# Mutations in an Antibody Against a Core-Binding Domain

Target, core-binding (CB) domain-containing protein from Pirellulaceae: MPTSLESLVTKYLRSGNPAQRTREEYLTTLRKWSRWDGAVPLEELGRKEIREFLDWVHEDAATRQGTNPGRTANKIRSHLRAALSWA

Starting antibody, each chain numbered sequentially from its first residue: VH: QVQLQQSGAELVKPGASVKLSCTPSGFTFTSHRYQWVKQRPEQGLEWIGRIFPRYGRIKYDPKFQGKATITADTSSNTAYLQLSSLTSEDTAVYYCASLYYRPESDEMSEYWGQGTTVTVSS VL: DIEMTQSPSSLGVSVGEKVTMSCKSSQNLNDVYNILASVAWYQQKPGQSPKLLIYWGSTRASGVPDRFTGTGSGTDFTLTISSVKAEDLAVYYCQQFYGNVSTFGAGTKLELK

Backbone model:
Amino acid sequence: MPTSLESLVTKYLRSGNPAQRTREEYLTTLRKWSRWDGAVPLEELGRKEIREFLDWVHEDAATRQGTNPGRTANKIRSHLRAALSWA
Amino acid sequence: QVQLQQSGAELVKPGASVKLSCTPSGFTFTSHRYQWVKQRPEQGLEWIGRIFPRYGRIKYDPKFQGKATITADTSSNTAYLQLSSLTSEDTAVYYCASLYYRPESDEMSEYWGQGTTVTVSS
Amino acid sequence: DIEMTQSPSSLGVSVGEKVTMSCKSSQNLNDVYNILASVAWYQQKPGQSPKLLIYWGSTRASGVPDRFTGTGSGTDFTLTISSVKAEDLAVYYCQQFYGNVSTFGAGTKLELK
């Protein structure tokens, strides 16, 4: 059983064999997670940790031209939900 | 213009405490992380820790736990480093550096303060 | 803590020379996809604050001249200056930011011969 979110998502992607573009989108989510100061092991991962991570991404997207912050955060949420539900 | 202004030099006695400040301008205080770095005279850089004020996340090098306390005050847009139980080993320049990491692009930027000299004299 | 070992401790150079300096980590610093290494390089001139040169192992920070190049992966990292200028005389530090605790190397001092 994976002990980190990175390992879980990696295992999920291998099991589903998704298209390259989809894989790249999940890898982008993992890079953001790796730079998130609130990252914790899976056994400590709760709703608060995920909400703060998504808020952090939302706030950055809000500072960029041509982005929809809610859409950006929702895509990342869907990646995390898919991997966590699969496990 | 981006700038991190650090508080002035400190001359203190062993056993005392000191609280150093770092006040940024030119960007939103809570969008950045603030790290503290120690440099003893003619020595290298030592990472003390980092705070992300928006989320209240704080990390320390274990070597500085019990010595250093990092805080932030969002009402004054200021990050702080408190050093306790001062000894001659604490004589150093202390730098504050802000880190902005853009999660959408993996771009990073850092801005450094001018440093605060702390001299502990017996 | 992850140790960062820099070598050499100092280098004498002439303007125009190509120089390299090394940083070795006690642990692999690549992400799981071997794309980005959590390594940064800093320049510190006498009496000044450090300045970020390179992050992610090889990405130049804004405004950094392209004569500065970071390379390497895993545990072995190199900073190269393709043609040294007088303004490049400084101490250079590597830093890992892989884990929750960051560490710096001891530095490489670049001096004029």

Every structure and binding effect described here was computed; nothing was measured.

## 1. Light L36F

When it came to light L36F, binding to the target was predicted to get worse. L36 sat in the first light-chain loop, CDR-L1, and made no steady contact with the target. The replacement, F36, packed against target R31. That new contact did not bring a predicted benefit, and the contacts alone do not say why; the larger aromatic ring may simply have suited this spot poorly. The starting antibody remained the reference.

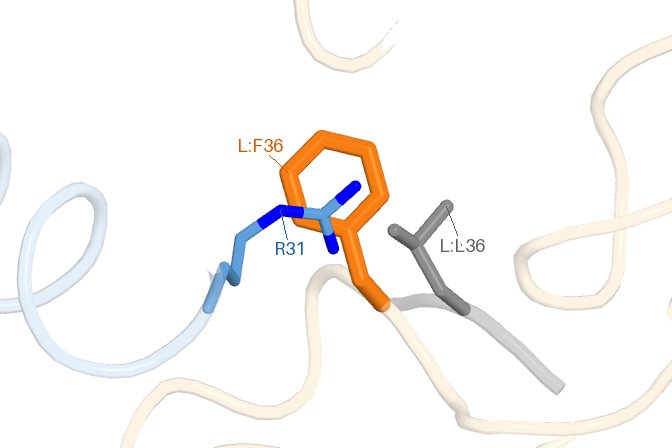
Light L36F, with the old side chain in gray, the new one in orange and target R31 in blue. These views use one predicted model apiece and draw its polar contacts as dashes; the text counts only contacts that most of the models share.

## 2. Heavy F52V

The predicted binding call for heavy F52V against the target was a loss. In CDR-H2, F52 had packed on two target tryptophans, W36 and W56. V52 packed on target D37 instead. Elsewhere, heavy R50 lost its salt bridge with D37 and heavy R54 lost its salt bridge with D55, although heavy Y55 gained a hydrogen bond to W36. The likely reason is that the small valine could not replace the aromatic surface that phenylalanine offered the tryptophans. The reference was unchanged.

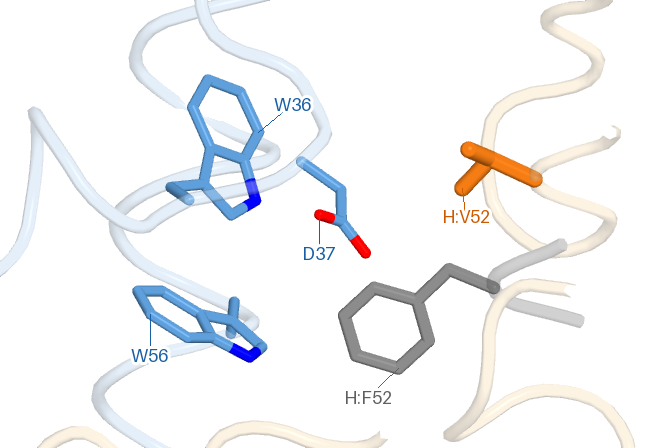
Heavy F52V beside target W36, D37 and W56.

## 3. Heavy R102Y/light F97Y

Our calculations indicated that heavy R102Y/light F97Y strongly disfavored complex formation with the target. Heavy R102, in CDR-H3, had formed a salt bridge with target D60 and a hydrogen bond to target T63, despite lying near the like-charged R64. Light F97, in CDR-L3, had no steady contact. Neither new tyrosine could be placed with confidence. Losing the positive charge opposite D60 probably hurt, but this candidate could not separate the two mutations. The reference stayed in place.

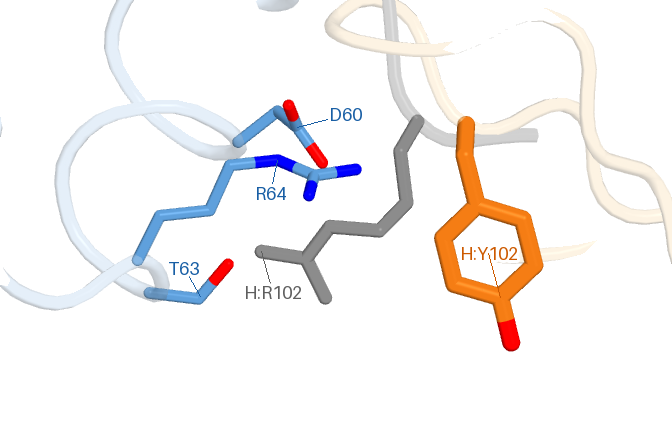
Heavy R102Y, from the double mutation, near target D60, T63 and R64.

## 4. Heavy R102Q

With heavy R102Q, binding to the target was predicted to get much worse. This candidate changed position 102 alone, again starting from an arginine that bridged to target D60 and hydrogen-bonded to T63. Glutamine is polar but uncharged, so it could not form the salt bridge, and its modelled position was uncertain. The lost charge is a reasonable explanation for the predicted drop. Arginine was kept in the reference.

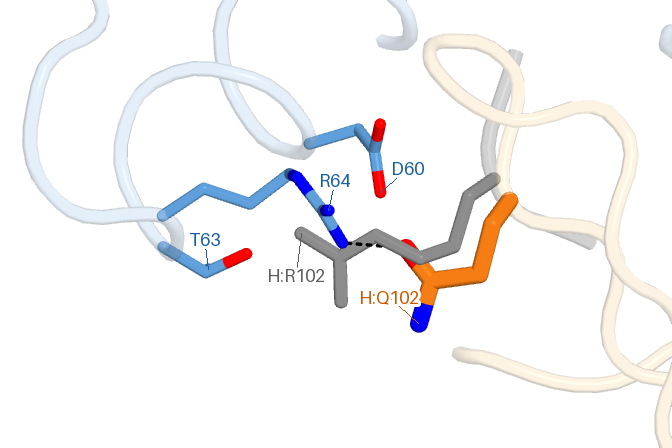
Heavy R102Q near target D60, T63 and R64.

## 5. Heavy R54Y

The predicted binding call for heavy R54Y against the target was a loss. R54, in CDR-H2, had formed salt bridges with two target acids, D55 and E59, and packed on E59. Y54 kept only a slight contact with E59. Some contacts appeared elsewhere, including a salt bridge between light D31 and target R31. They did not make up the difference in the prediction, probably because a neutral tyrosine could not serve the two acids as arginine had. The reference did not change.

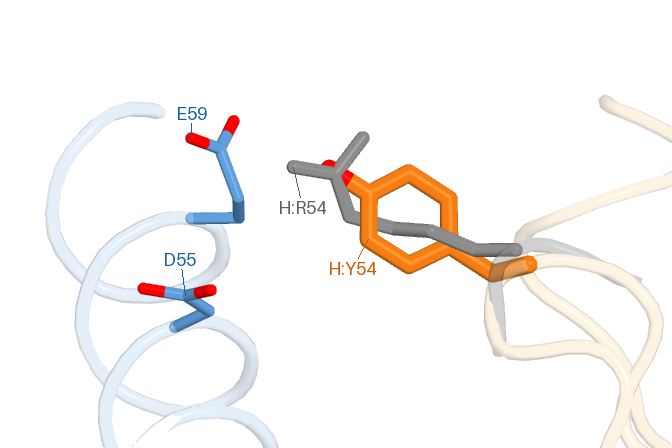
Heavy R54Y facing target D55 and E59.

## 6. Heavy F52Y

Our calculations indicated that heavy F52Y disfavored complex formation with the target. Unlike the valine tried earlier, Y52 still packed on target W36 and W56, and it added a hydrogen bond to W56. Meanwhile, heavy R54 lost its salt bridge with D55, and heavy P103 lost its packing on V57. Tyrosine's added polarity may have suited this aromatic contact less well than plain phenylalanine, though the local contacts do not settle the matter. F52 stayed in the reference.

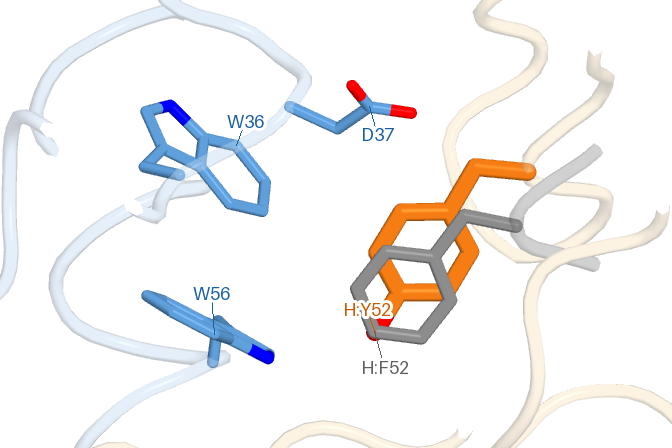
Heavy F52Y beside target W36, D37 and W56.

## 7. Light L36V

For light L36V, binding to the target was predicted to get better. The leucine had no steady target contact, and V36 made only a glancing one with target R35. Light Y33 also lost its packing on L30. These contacts do not explain the gain. One possibility is that a smaller hydrophobic side chain was easier to accommodate here, which would also fit the earlier loss with bulky phenylalanine. V36 was carried forward in the new reference.

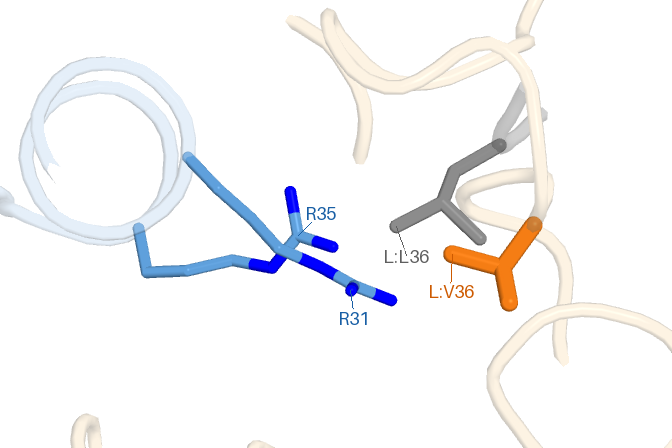
Light L36V near target R31 and R35.

## 8. Heavy R102K

The predicted binding call for heavy R102K against the target was a large loss. Lysine preserved the positive charge, but K102 made only a weak contact with target D60, where R102 had formed a salt bridge as well as a hydrogen bond to T63. Heavy Y55 also lost its packing on D55. The result suggests that positive charge alone was not enough here, and that arginine's larger, more polar end group mattered too. The reference kept R102.

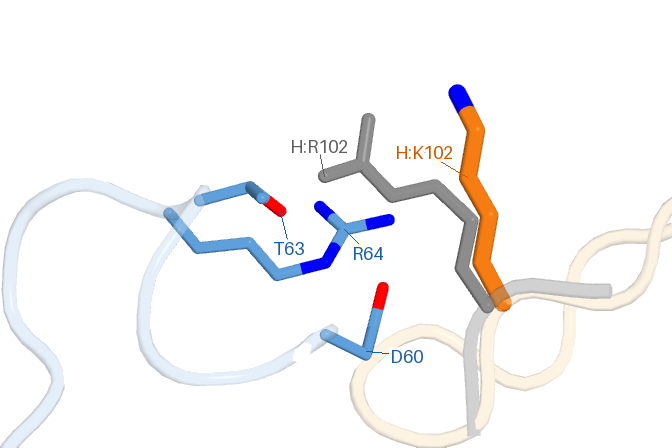
Heavy R102K near target D60, T63 and R64.

## 9. Heavy Y55K

Our calculations indicated that heavy Y55K strongly disfavored complex formation with the target. In CDR-H2, Y55 had packed on target W36, E52, D55 and W56, with hydrogen bonds to D55 and to the backbone of W56. The model gave no reliable placement for K55. Lysine's charge might have seemed suited to the nearby acids, but it has no aromatic ring to set against the tryptophans, which probably contributed to the loss. Y55 was retained.

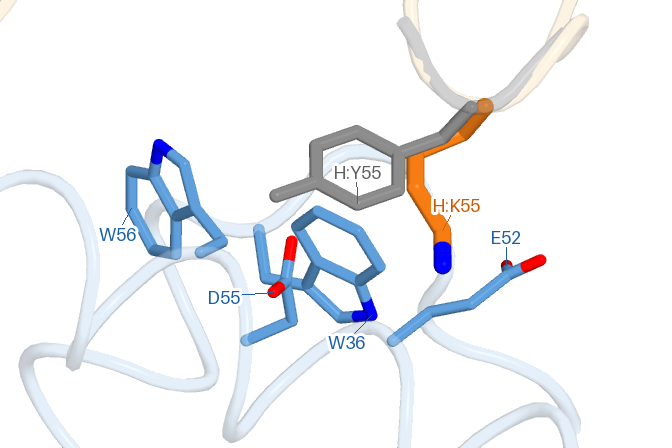
Heavy Y55K, with the variant laid onto the earlier design's pose, near target W36, E52, D55 and W56.

## 10. Heavy E104D/light D31W

With heavy E104D/light D31W, binding to the target was predicted to get better. In CDR-H3, E104 had bridged to target K32; D104 kept that salt bridge and added one with R64, though it sat near the like-charged D60. In CDR-L1, D31 had bridged to target R35, whereas W31 packed on E6, S34, G38 and A39. The broad tryptophan surface may have helped, but the two mutations were not tested apart, so neither can take the credit. Both entered the new reference.

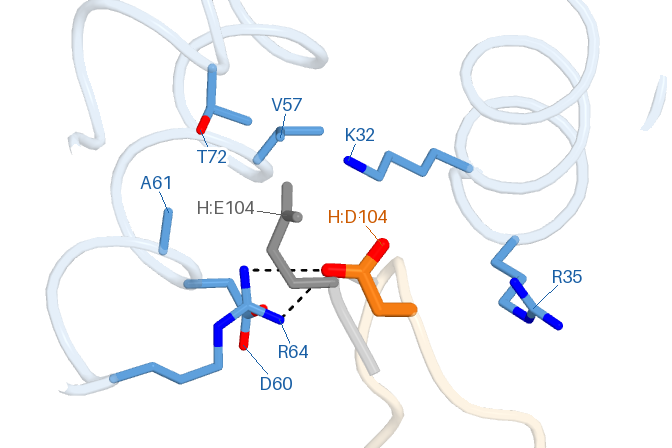
Heavy E104D, from the double mutation, among target K32, R35, V57, D60, A61, R64 and T72.

## 11. Heavy K59L/light Y98W

The predicted binding call for heavy K59L/light Y98W against the target was a large loss. K59, in CDR-H2, had formed a salt bridge with target D37 and a hydrogen bond to its backbone; L59 had no steady contact. In CDR-L3, Y98 had packed on A39 and shared a backbone-to-backbone hydrogen bond with it, while W98 packed on R35. An uncharged leucine could not bridge to D37, a likely part of the problem, but the mutations' separate effects remained unknown. Neither was carried forward.

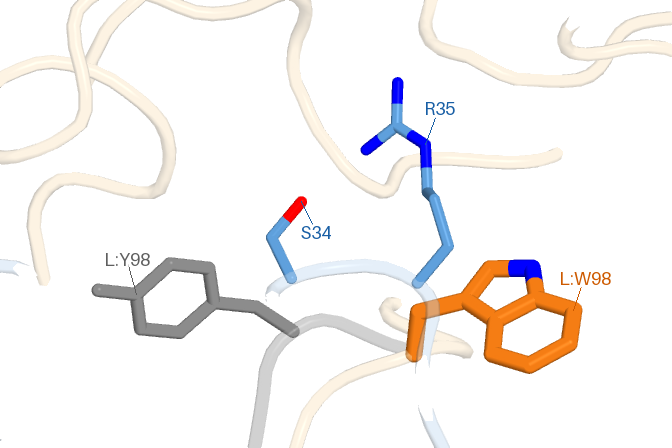
Light Y98W, from the double mutation, with the old binder laid onto the new pose near target S34 and R35.

## 12. Heavy Y101K

Our calculations indicated that heavy Y101K favored complex formation with the target. In CDR-H3, Y101 had packed on target R35 and W56. K101 gave up that packing and instead made a hydrogen bond to the backbone of R35. Light W31 gained packing on W33, while heavy R102 lost its hydrogen bond to T63. The new polar contact may account for part of the predicted gain, although the mixed changes leave room for doubt. K101 joined the reference.

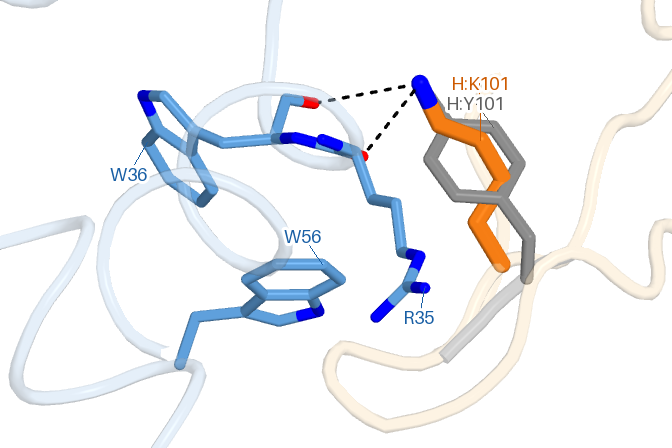
Heavy Y101K near target R35, W36 and W56.

## 13. Heavy R102K/light Y98W

With heavy R102K/light Y98W, binding to the target was predicted to get worse. R102 had formed a salt bridge with target D60 and packed on D60 and R64. K102 made only slight contacts with R35, W56 and D60. This time W98 preserved both the packing on A39 and the backbone-to-backbone hydrogen bond. The weakened contact at 102 is therefore the likelier source of the loss, but the pairing does not prove it. The reference kept R102 and Y98.

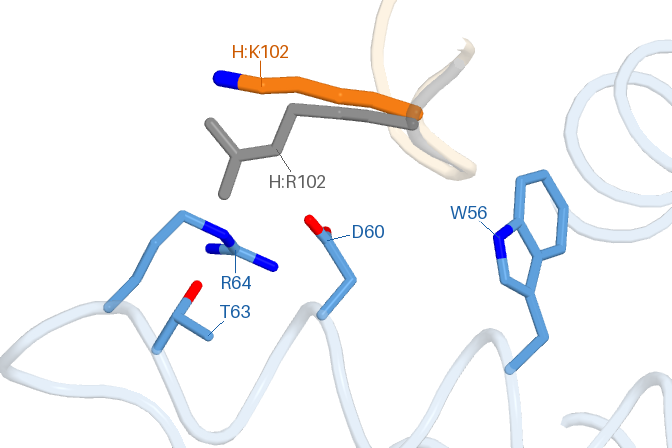
Heavy R102K, from the double mutation, near target W56, D60, T63 and R64.

## 14. Heavy R54S

The predicted binding call for heavy R54S against the target was a loss. R54 had again bridged to target D55 and E59, but S54 had no steady contact with the target. Heavy Y55 also lost its hydrogen bond to D55 and its packing there. Serine is short and uncharged, so it probably could not stand in for arginine opposite these two acids. R54 remained in the reference.

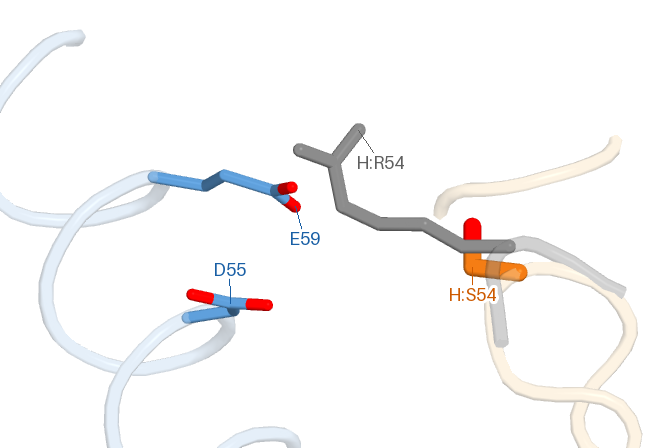
Heavy R54S facing target D55 and E59.

## 15. Light Y98H

Our calculations indicated that light Y98H was roughly neutral toward complex formation with the target. Y98 had packed on target A39 and shared a backbone-to-backbone hydrogen bond with it. H98 kept the hydrogen bond but not the packing. Because that bond does not depend on the side chain, its survival may explain why the swap mattered so little in the prediction. The reference kept Y98.

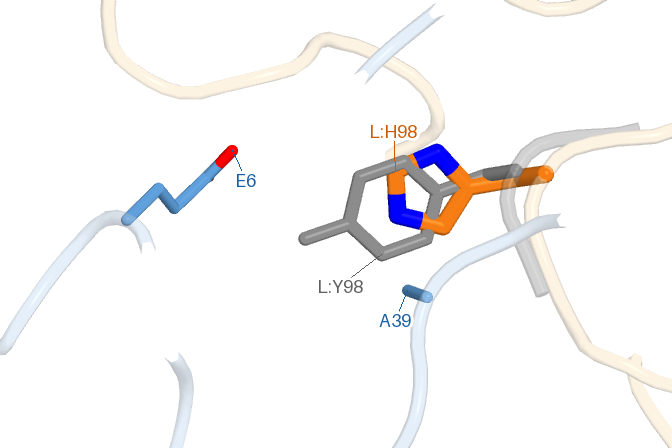
Light Y98H near target E6 and A39.

## 16. Heavy R33W/heavy K101L

With heavy R33W/heavy K101L, binding to the target was predicted to get worse. In CDR-H1, R33 had made a hydrogen bond to the backbone of target W36; W33 packed on W36 instead. K101 had made one to the backbone of R35, while L101 only grazed R35 and W56. Both replacements gave up a polar contact, which may have contributed, but the pair cannot show which mutation mattered more. The reference did not change.

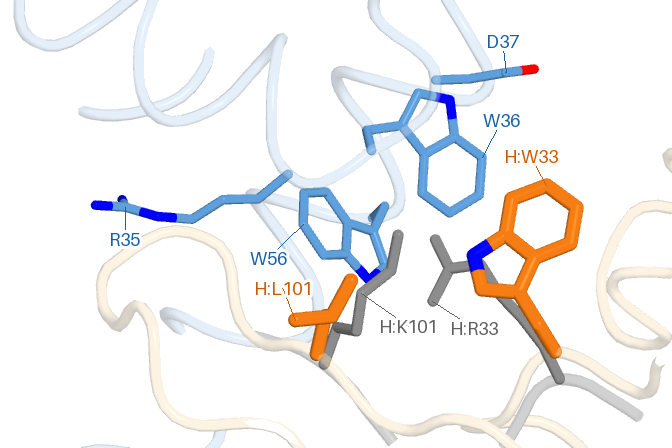
Heavy R33W/heavy K101L near target R35, W36, D37 and W56.

## The final antibody

The best design was the candidate from section 12, carrying light L36V, heavy E104D, light D31W and heavy Y101K. It was predicted to bind far better than the starting antibody.

Final antibody: VH: QVQLQQSGAELVKPGASVKLSCTPSGFTFTSHRYQWVKQRPEQGLEWIGRIFPRYGRIKYDPKFQGKATITADTSSNTAYLQLSSLTSEDTAVYYCASLYKRPDSDEMSEYWGQGTTVTVSS VL: DIEMTQSPSSLGVSVGEKVTMSCKSSQNLNWVYNIVASVAWYQQKPGQSPKLLIYWGSTRASGVPDRFTGTGSGTDFTLTISSVKAEDLAVYYCQQFYGNVSTFGAGTKLELK

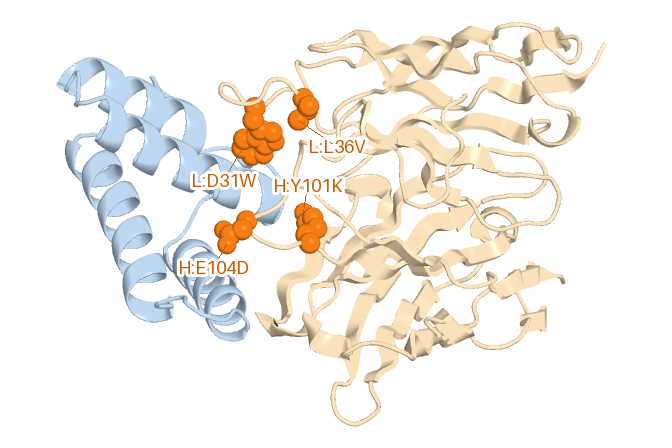
The whole final complex, with the target in pale blue, the binder in pale orange and the side chains that differ from the start as orange spheres.

## What this target wants from a binder

The predictions favored a heavy chain that pairs positive charge with the target's acids and aromatic rings with its tryptophans. At 54, arginine faced D55 and E59, and both neutral replacements were predicted to lose. At 102, arginine faced D60; tyrosine, glutamine and lysine all accompanied losses, though only glutamine and lysine were tested alone. The lesson there is to keep arginine itself, not just its charge. Heavy K59 probably helps through D37, but its only replacement came with a second mutation. Heavy R50 also bridged to D37 in the final model and was never varied.

Between W36 and W56, the predictions favored phenylalanine at heavy 52 over valine or tyrosine, and tyrosine at heavy 55 over lysine. At heavy 101, lysine was favored over tyrosine, while leucine appeared only in a losing pair.

On the light chain, a small hydrophobic residue at 36 was favored over a bulky aromatic one. Tryptophan at 31 offered broad packing around G38 and A39, but it arrived alongside heavy E104D, so its own contribution is unproven. Position 98 tolerated histidine, and tryptophan there was never tested alone.

What the predictions advise against is removing arginine from heavy 54 or 102, or trading away the aromatic residues at heavy 52 and 55. They also caution against judging a mutation by its new contacts alone: light L36F and heavy F52Y each gained one and were still predicted to bind less well.